A phenylalanine projecting from a proline-rich loop was the landmark of this site on the target, an actinomycete 3-hydroxyacyl-[acyl-carrier-protein] dehydratase. The binder was a 116-residue nanobody, numbered here sequentially rather than by an antibody scheme. All structures and outcomes were computed predictions, untested at the bench.

Target: MNDLSVRAVRAAVNVLVDTDPTAETPGSRTSLHITADEPCFEGHYPGFPILPGVCVIESVHRSALATHPERATVEHRLAAIETARFLQPVYPDDVITVDMSWQRRDGAWRCRAVVGNPRGESARVRLRYEPAESTP

Starting nanobody: QVQLQESGGGLVQAGGSLRLSCAASGNTSGINIMGWYRQAPGKEREFVAGIVLSRIFYADSVKGRFTISRDNAKNTVYLQMNSLKPEDTAVYYCAAMDLSGEYVYWGQGTQVTVSS

Modelled complex:
């Protein structure tokens, strides 16, 4: 999953609500301050910079890893981006929120994320996580 | 899989007006952003005006003189250019994009020439 364009998101993930893995329906919430100097904005788009969709997904992915229900017990990898829908742009200097709900199914964790900003819902992303291969 | 066709360019005297049109065809269901760029000889292509969903942006050099609008039923964006100056002389390109930011579609361009 290492892509040079995906590594361009520098914003820190601020965990606002961490996952309680014992909850029947685990949830989590983060925020990221998308500053104007993010490399993702270079060339996208001249005159009206907006955060590329791949960088929105990266922000969700980093949030999901930071609050993954089983992050303390086993490393997980992103196995699939199941859906991604982009509803409103993320602009420079936006603080975005990532609201995640977690569902375990068939040995994998699914994360349904809603990305918000002060103007409303920016994106909906569904990710699937699976345990990483064993390390010796 | 999206085609853009500009029209409305031409020669006009300084102080005059032109209206550009850009019609989108093909699979337009994911197109959320439409706008105009221009390129003068020997210069880089520069932003003029754009519509992102319902939000409108203008380059500082054209604010108050140009107006962008969109007819969603016709998948067409317009650029009304008033109080034209020789510095507005350029090839004007229509652009269309989705919110993922992965695809930019360009028209072939239409020449606008403003004589003094």
């Amino acid at each position: 999953m290492n892509d040079l364009s995906v590594r361009a998101v520098r914003a820190a993930v601020n965990v606002l609500v961490d996952t309680d893995p014992t909850a029947e329906t685990p949830g989590s919430r983060t925020s990221l301050h998308i500053t104007a100097d993010e490399p993702c904005f270079e060339g996208h788009y001249p005159g009206f910079p907006i955060l590329p969709g791949v960088c929105v997904i990266e922000s969700v992915h980093r949030s999901a890893l930071a609050t993954h229900p089983e992050r303390a017990t086993v490393e997980h990898r992103l196995a699939a981006i199941e859906t991604a829908r982009f509803l409103q742009p993320v602009y420079p200097d936006d603080v975005i929120t990532v609201d995640m709900s977690w569902q375990r199914r068939d040995g994998a964790w699914r994360c349904r994320a809603v990305v918000g900003n002060p103007r409303g819902e920016s994106a909906r992303v569904r990710l699937r996580y699976e345990p990483a291969e064993s390390t010796p | 899989q999206v085609q853009l066709q500009e029209s409305g360019g031409g020669l006009v005297q300084a102080g005059g007006s032109l209206r550009l049109s850009c019609a989108a065809s093909g699979n337009t269901s994911g197109i959320n952003i439409m706008g105009w760029y221009r390129q003068a000889p020997g210069k880089e292509r520069e932003f003029v005006a754009g519509i992102v969903l319902s939000r409108i942006f203008y380059a500082d050099s054209v604010k108050g003189r140009f107006t962008i609008s969109r007819d969603n039923a016709k998948n067409t964006v317009y650029l009304q250019m008033n109080s034209l100056k020789p510095e507005d002389t350029a090839v004007y390109y229509c652009a269309a994009m989705d919110l993922s930011g992965e695809y930019v579609y360009w028209g072939q361009g239409t020449q606008v020439t403003v004589s003094s």

That phenylalanine, target Phe48, began surrounded by binder Ile33, Phe47, Val52, Phe57 and Met97. Binder Tyr37 hydrogen-bonded to the backbone of target Pro46. In CDR3, Leu99 lay along target Phe86 through Pro89, while the backbones of Ser100 and Gly101 hydrogen-bonded to target Gly53 and His44, respectively. Each mutant was made from the incumbent, the best design up to that point.

## Mutant 1

With Met34Val/Phe57Trp, the binder was expected to bind more tightly, and it became the incumbent. Position 34 in CDR1 had no persistent target contact either way. In CDR2, Trp57 rested against target Phe48 and Tyr91, as phenylalanine had. The broader indole may have covered those rings better, but neither change was tested alone.

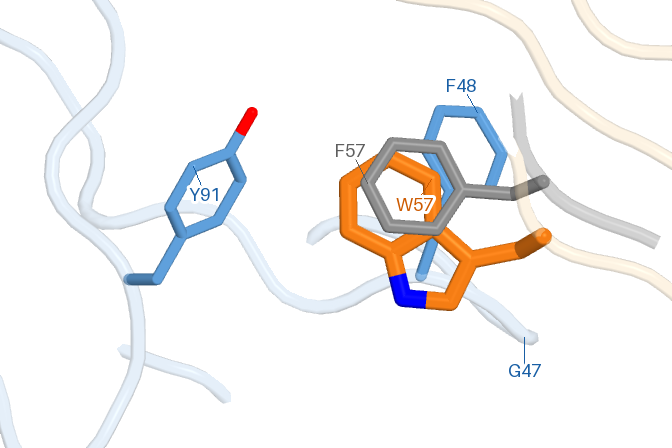
Phe57Trp beside target Phe48 and Tyr91, with the old side chain gray, the new one orange and target residues blue. Here and below, any dashes link polar atoms that lie close in one sampled model; the text counts only contacts that most of the models share.

## Mutant 2

Following Leu99Tyr/Ser100Gly, predicted binding was weaker, so the incumbent stayed. Tyr99 added target Leu87 to leucine's contacts with Phe86, Gln88 and Pro89. Gly100 kept the backbone bond to target Gly53 but, lacking a side chain, gave up Phe86, and binder Leu53 left target Gln88. The lost packing or glycine's flexibility may have outweighed the gain.

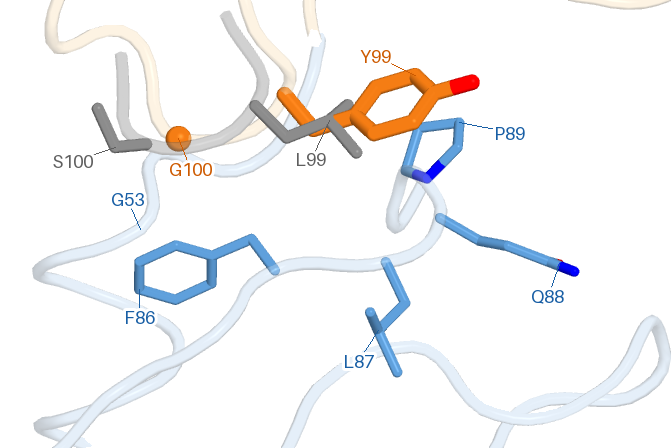
Leu99Tyr/Ser100Gly with target Gly53 and Phe86 through Pro89.

## Mutant 3

Modelled binding strength for Ile33Ala/Val52Ile/Leu99Tyr/Val104Glu seemed higher than the incumbent's, and all four changes were carried forward. Ala33 only grazed target Phe48, where isoleucine had pressed against Phe48 and Ile50. Position 52 traded target Ile50 for Phe48 and kept Pro89, while binder Tyr37 also reached Phe48, suggesting a repacked pocket.

Tyr99 again added target Leu87, position 104 still just brushed target Tyr45, and binder Leu53 lost target Gln88 and Pro89. Having appeared in both a loss and a gain, Leu99Tyr remained of uncertain value by itself.

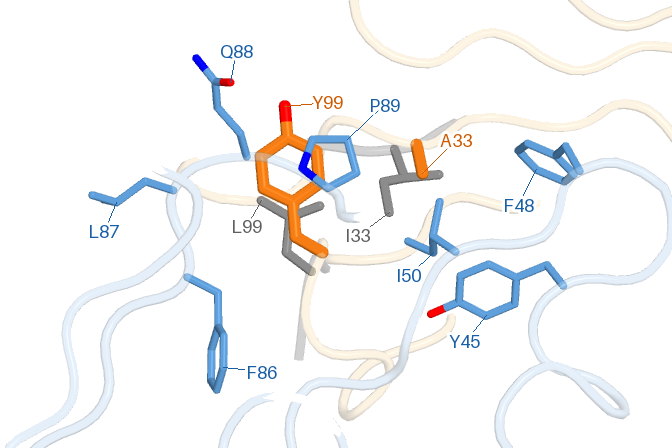
Leu99Tyr and Ile33Ala with target Phe48, Ile50 and Phe86 through Pro89.

## Mutant 4

Assessed for target binding, Asp98Met was predicted to hold far less strongly than the incumbent. This CDR3 position kept its backbone hydrogen bond to target Tyr45. Binder Tyr99 lost target Leu87, while binder Ala33 and Leu53 gained packing against target Phe48 and Pro89, respectively. These small shifts did not explain so large a drop.

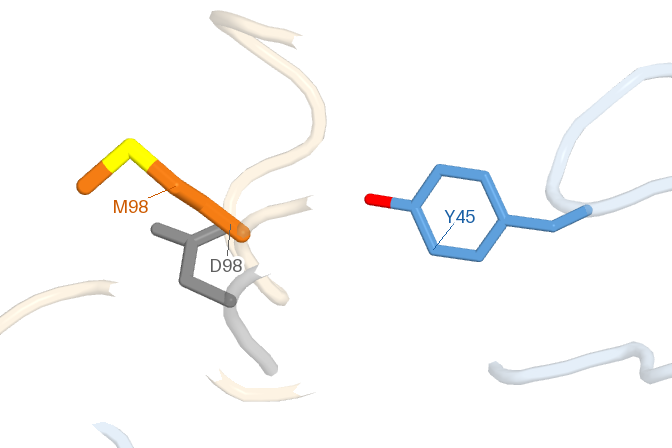
Asp98Met beside target Tyr45.

## Mutant 5

The Gly35Phe/Arg55Met/Trp57Leu/Met97Leu mutant's predicted engagement faded sharply, and it could not be placed reliably. In the incumbent, Gly35, Trp57 and Met97 all bordered target Phe48, and Arg55 lay against target Tyr91. Adding a ring at 35 while removing one at 57 plausibly distorted the pocket, though no single change could be blamed.

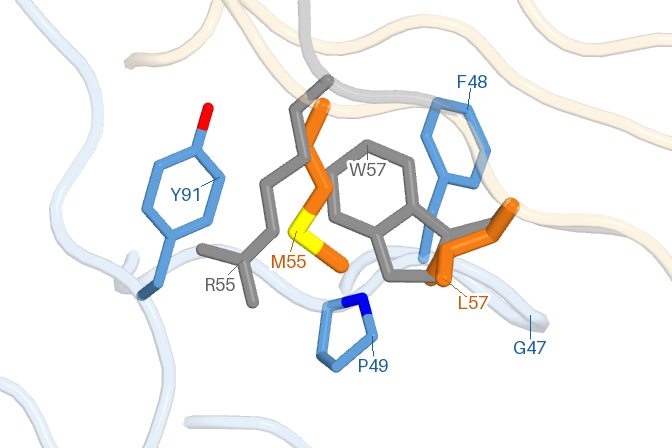
Trp57Leu and Arg55Met, overlaid on the earlier pose, near target Phe48 and Tyr91.

## Mutant 6

Computed binding after Ile51Val/Ile52Leu/Arg55Tyr/Glu102Arg was far worse than the incumbent's, with no dependable pose. Previously, Ile51 had skimmed target Phe48, Ile52 had fitted against Phe48 and Pro89, Arg55 had met Tyr91, and Glu102 had made no lasting contact. Reshaping the CDR2 surface was one possible cause.

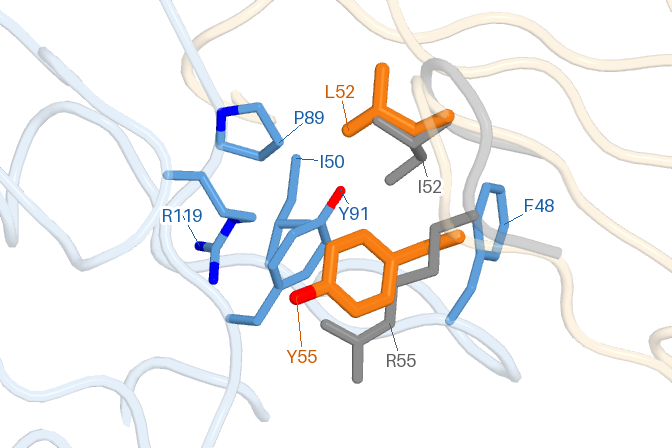
Ile52Leu and Arg55Tyr, overlaid on the earlier pose, near target Phe48, Pro89, Tyr91 and Arg119.

## Mutant 7

With Arg55Leu alone, the binder was expected to bind far less tightly, and its placement became uncertain. Arg55 had sat near target Arg119, so removing its charge could have relieved repulsion. But it had also leaned on target Tyr91, and arginine's long chain and flat guanidinium group may have suited that ring better than a short, branched leucine.

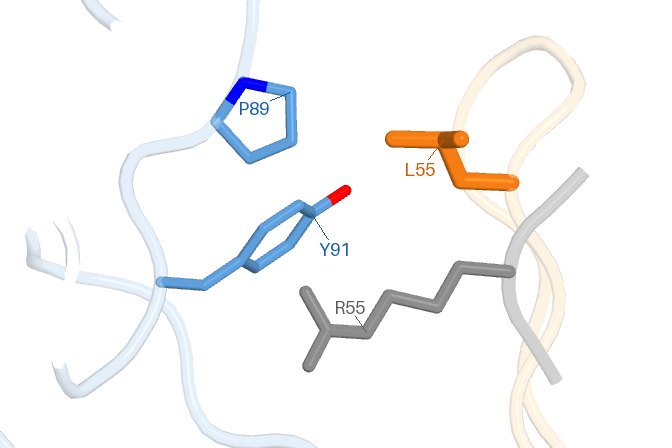
Arg55Leu beside target Pro89 and Tyr91.

## Mutant 8

Following Asp98Leu/Gly101Tyr, the nanobody was predicted to bind much more weakly, without a trustworthy pose. The original residues had used their backbones to hydrogen-bond to target Tyr45 and His44, respectively. Bulky replacements may have disfavored the CDR3 shape that presented those bonds.

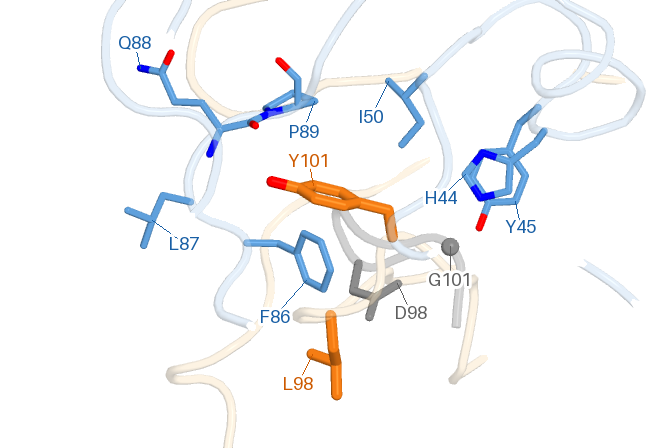
Asp98Leu/Gly101Tyr with target His44, Tyr45 and Phe86 through Pro89.

## Mutant 9

Predicted binding strength for Gly101Pro seemed far lower than the incumbent's, and no clear binding mode emerged. Glycine allows unusual backbone angles, whereas proline locks the backbone and lacks an amide hydrogen. Either difference could have disrupted the bond to target His44.

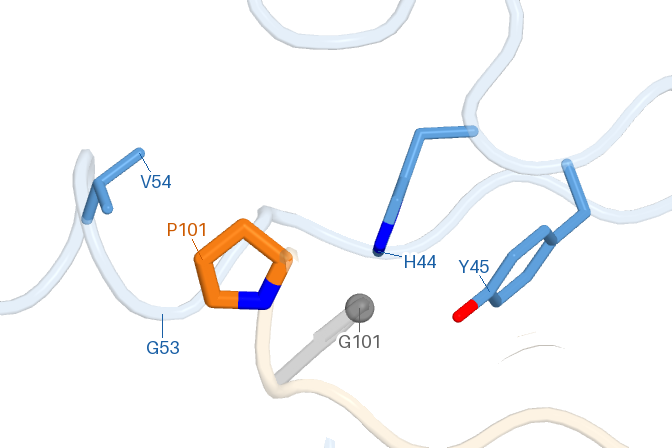
Gly101Pro, overlaid on the earlier pose, near target His44, Tyr45 and Gly53.

## Mutant 10

When its binding was computed, Gly35Asn/Asp98Ile/Tyr99Ser/Glu102Tyr fell far below the incumbent and had no settled pose. Serine probably could not span target Phe86 through Pro89 as Tyr99 had, and Asn35 brought a polar group to a position bordering target Phe48. Losing Asp98 and the noncontacting Glu102 at the same time left the cause unresolved.

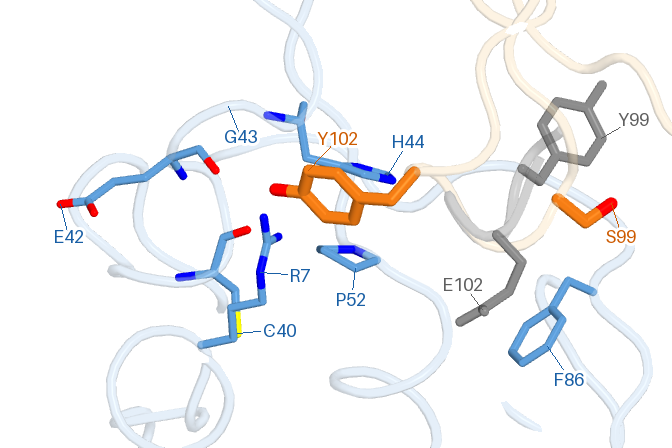
Tyr99Ser and Glu102Tyr, overlaid on the earlier pose, near target His44, Pro52 and Phe86.

## Mutant 11

The Ile52Phe mutant's modelled engagement dropped steeply, leaving its orientation in doubt. Ile52 had nestled against target Phe48 and Pro89. Valine had also fitted here earlier, so the space probably suited a compact, branched side chain and was too tight for a rigid ring.

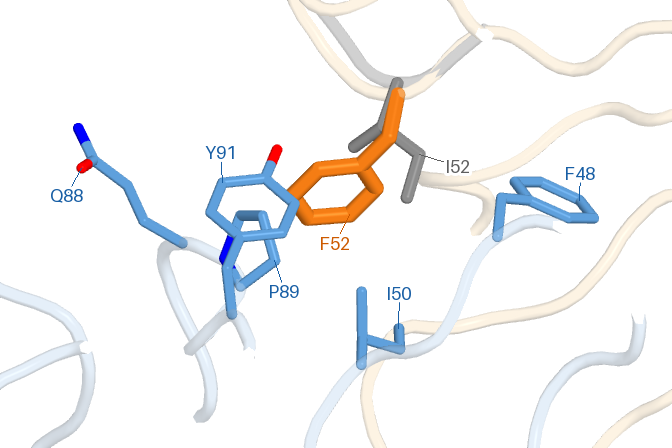
Ile52Phe, overlaid on the earlier pose, near target Phe48, Ile50 and Pro89.

## Mutant 12

Predicted binding after Gly50Ile/Asp98Ile/Tyr99Asn/Ser100Leu was much worse than the incumbent's, with no credible complex. Binder Gly50 had lightly touched target Phe48, so isoleucine may have crowded that ring. The other changes rewrote the CDR3 stretch that had held target Tyr45, Gly53 and Phe86 through Pro89.

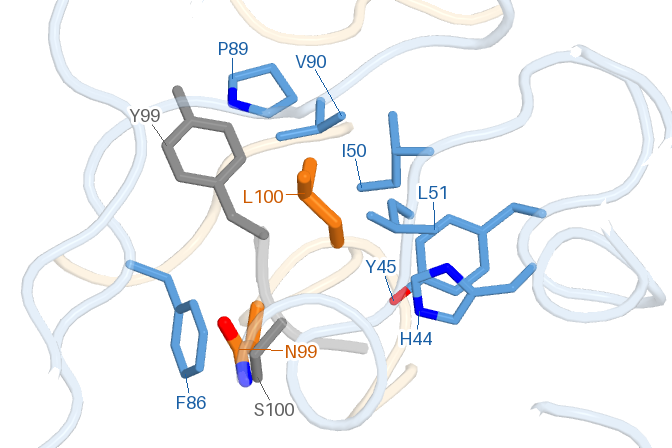
Tyr99Asn and Ser100Leu, overlaid on the earlier pose, near target Tyr45, Phe86 and Pro89.

## Mutant 13

With Asp98Met/Ser100Gly, the binder was expected to bind far less tightly, and its contacts could not be assigned. Ser100 had touched target Phe86 and bonded to Gly53. Asp98Met had already caused a large predicted drop alone, so this pair said little about glycine.

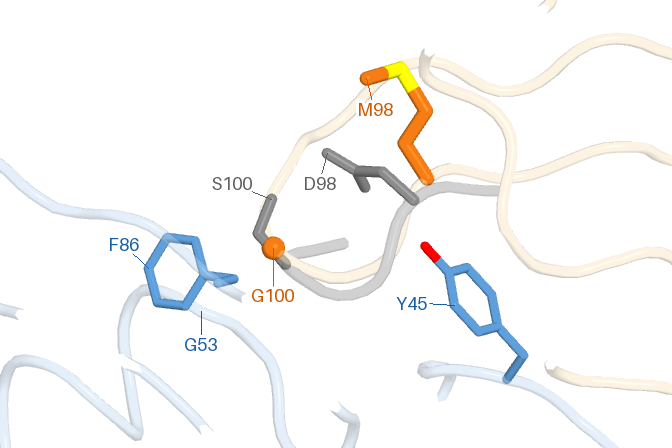
Asp98Met/Ser100Gly with target Tyr45, Gly53 and Phe86.

## Mutant 14

Following Asp98Leu, computed binding was far weaker and the pose unreliable. Leucine could in principle have made the same backbone bond to target Tyr45. Together with the methionine result, this suggested that aspartate's short, charged side chain helped organize CDR3, although the contacts did not show how.

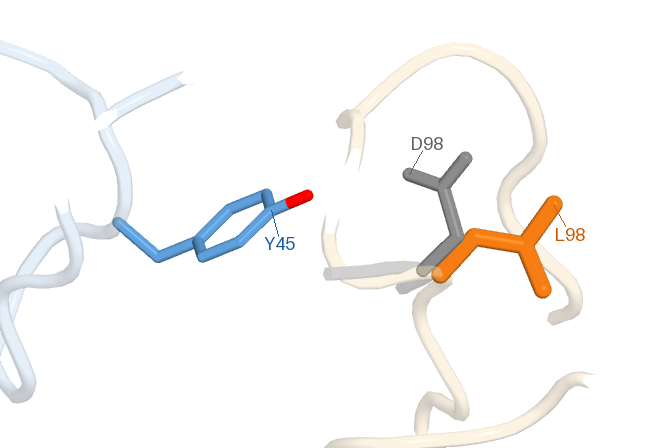
Asp98Leu beside target Tyr45.

## Mutant 15

Modelled binding strength for Ile52Gly/Tyr99His seemed far below the incumbent's, with no convincing placement. Glycine removed the side chain that had met target Phe48 and Pro89, while histidine offered a smaller, more polar ring to target Phe86 through Pro89. The pair likely sacrificed hydrophobic packing.

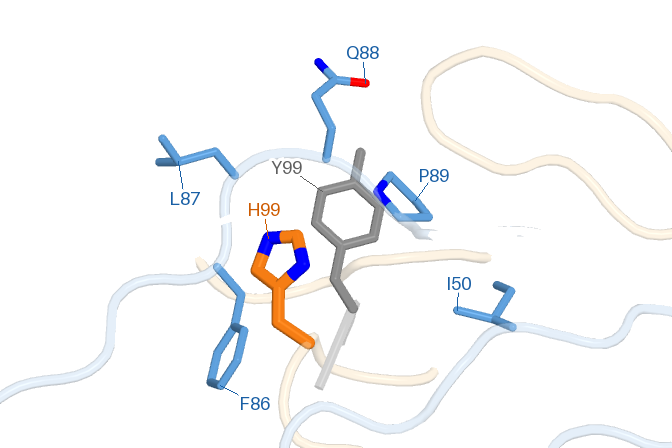
Tyr99His with target Ile50 and Phe86 through Pro89.

## Mutant 16

Assessed for target binding, Ser29Phe was predicted to hold more strongly than the incumbent, and replaced it. Neither residue at this CDR1 position touched the target consistently, so the contacts did not explain the gain. An indirect effect on loop shape was possible.

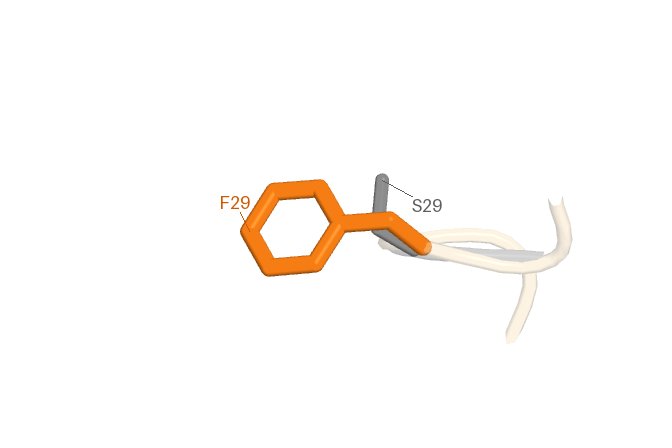
Ser29Phe, with no target residue close enough to draw.

## Mutant 17

The Gly101Leu/Tyr103Lys mutant's predicted engagement faded greatly. Gly101's backbone bonds to target His44 and Tyr45 disappeared, as did Tyr103's light touch on Tyr45. Binder Asp98 and Ser100 also lost their bonds to target Tyr45 and Gly53, while Glu102 picked up target Pro52. CDR3 appeared to have shifted, perhaps because leucine did not fit where glycine had.

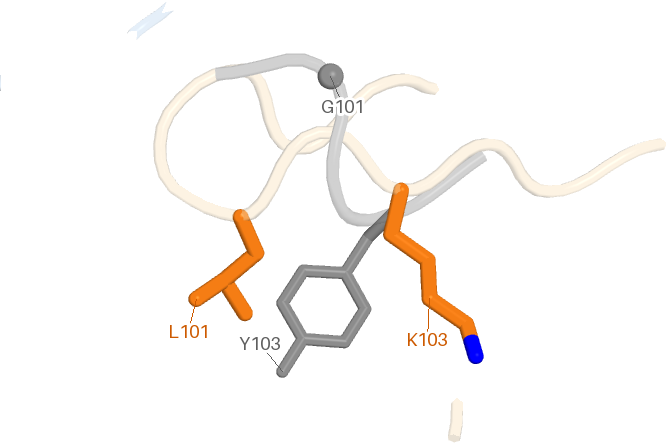
Gly101Leu/Tyr103Lys, with the old binder overlaid on the new pose and no target residue near enough to draw.

## Mutant 18

Computed binding after Asp98Met, now in the Phe29 background, was far worse than the incumbent's. The backbone bond to target Tyr45 again survived, so keeping that contact was not enough to stand in for aspartate.

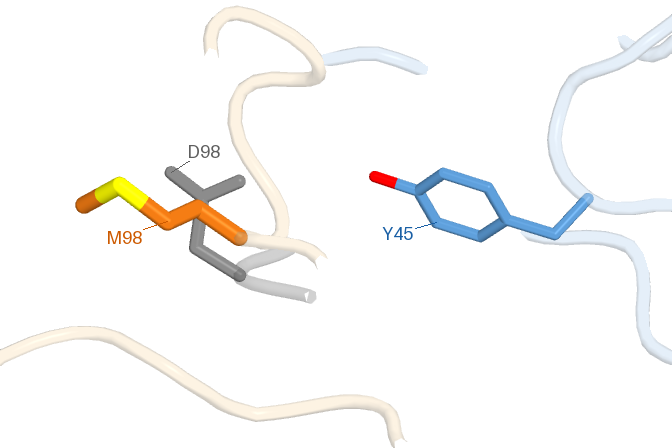
Asp98Met next to target Tyr45.

## What the predictions favored

The overall best was mutant 16, carrying Ser29Phe/Ile33Ala/Met34Val/Val52Ile/Phe57Trp/Leu99Tyr/Val104Glu. It was predicted to bind far better than the start, with moderate confidence in its interface.

Final nanobody: QVQLQESGGGLVQAGGSLRLSCAASGNTFGINAVGWYRQAPGKEREFVAGIILSRIWYADSVKGRFTISRDNAKNTVYLQMNSLKPEDTAVYYCAAMDYSGEYEYWGQGTQVTVSS

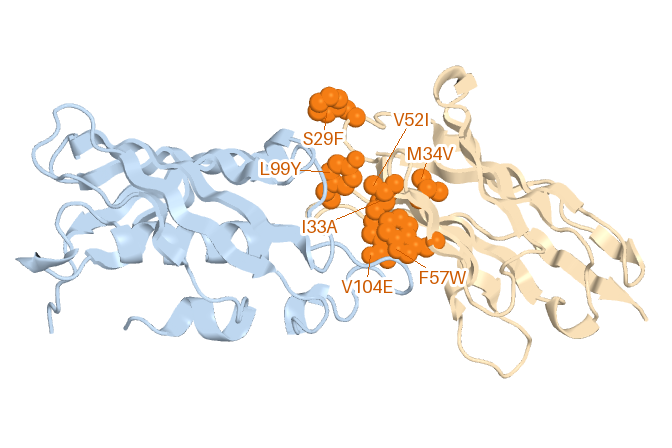
The final complex, with the target pale blue, the binder pale orange and changed side chains as orange spheres.

The predictions favored a hydrophobic, largely aromatic pocket around target Phe48, built from binder Tyr37, Phe47, Ile52, Trp57 and Met97. Position 52 suited a compact, branched side chain, and the best design had small residues at 33, 35 and 50, though these were never varied alone. Target Tyr91 was covered by Trp57 and Arg55, the arginine being preferred despite a nearby positive charge.

In CDR3, they favored a large side chain at 99, finally a tyrosine against target Ile50 and Leu87 through Pro89. Around it, Asp98, Ser100 and Gly101 made backbone bonds to target Tyr45, Gly53 and His44. The clearest things to avoid were hydrophobic replacements for Asp98, phenylalanine at 52, leucine at 55, and proline, or probably any bulky residue, at 101.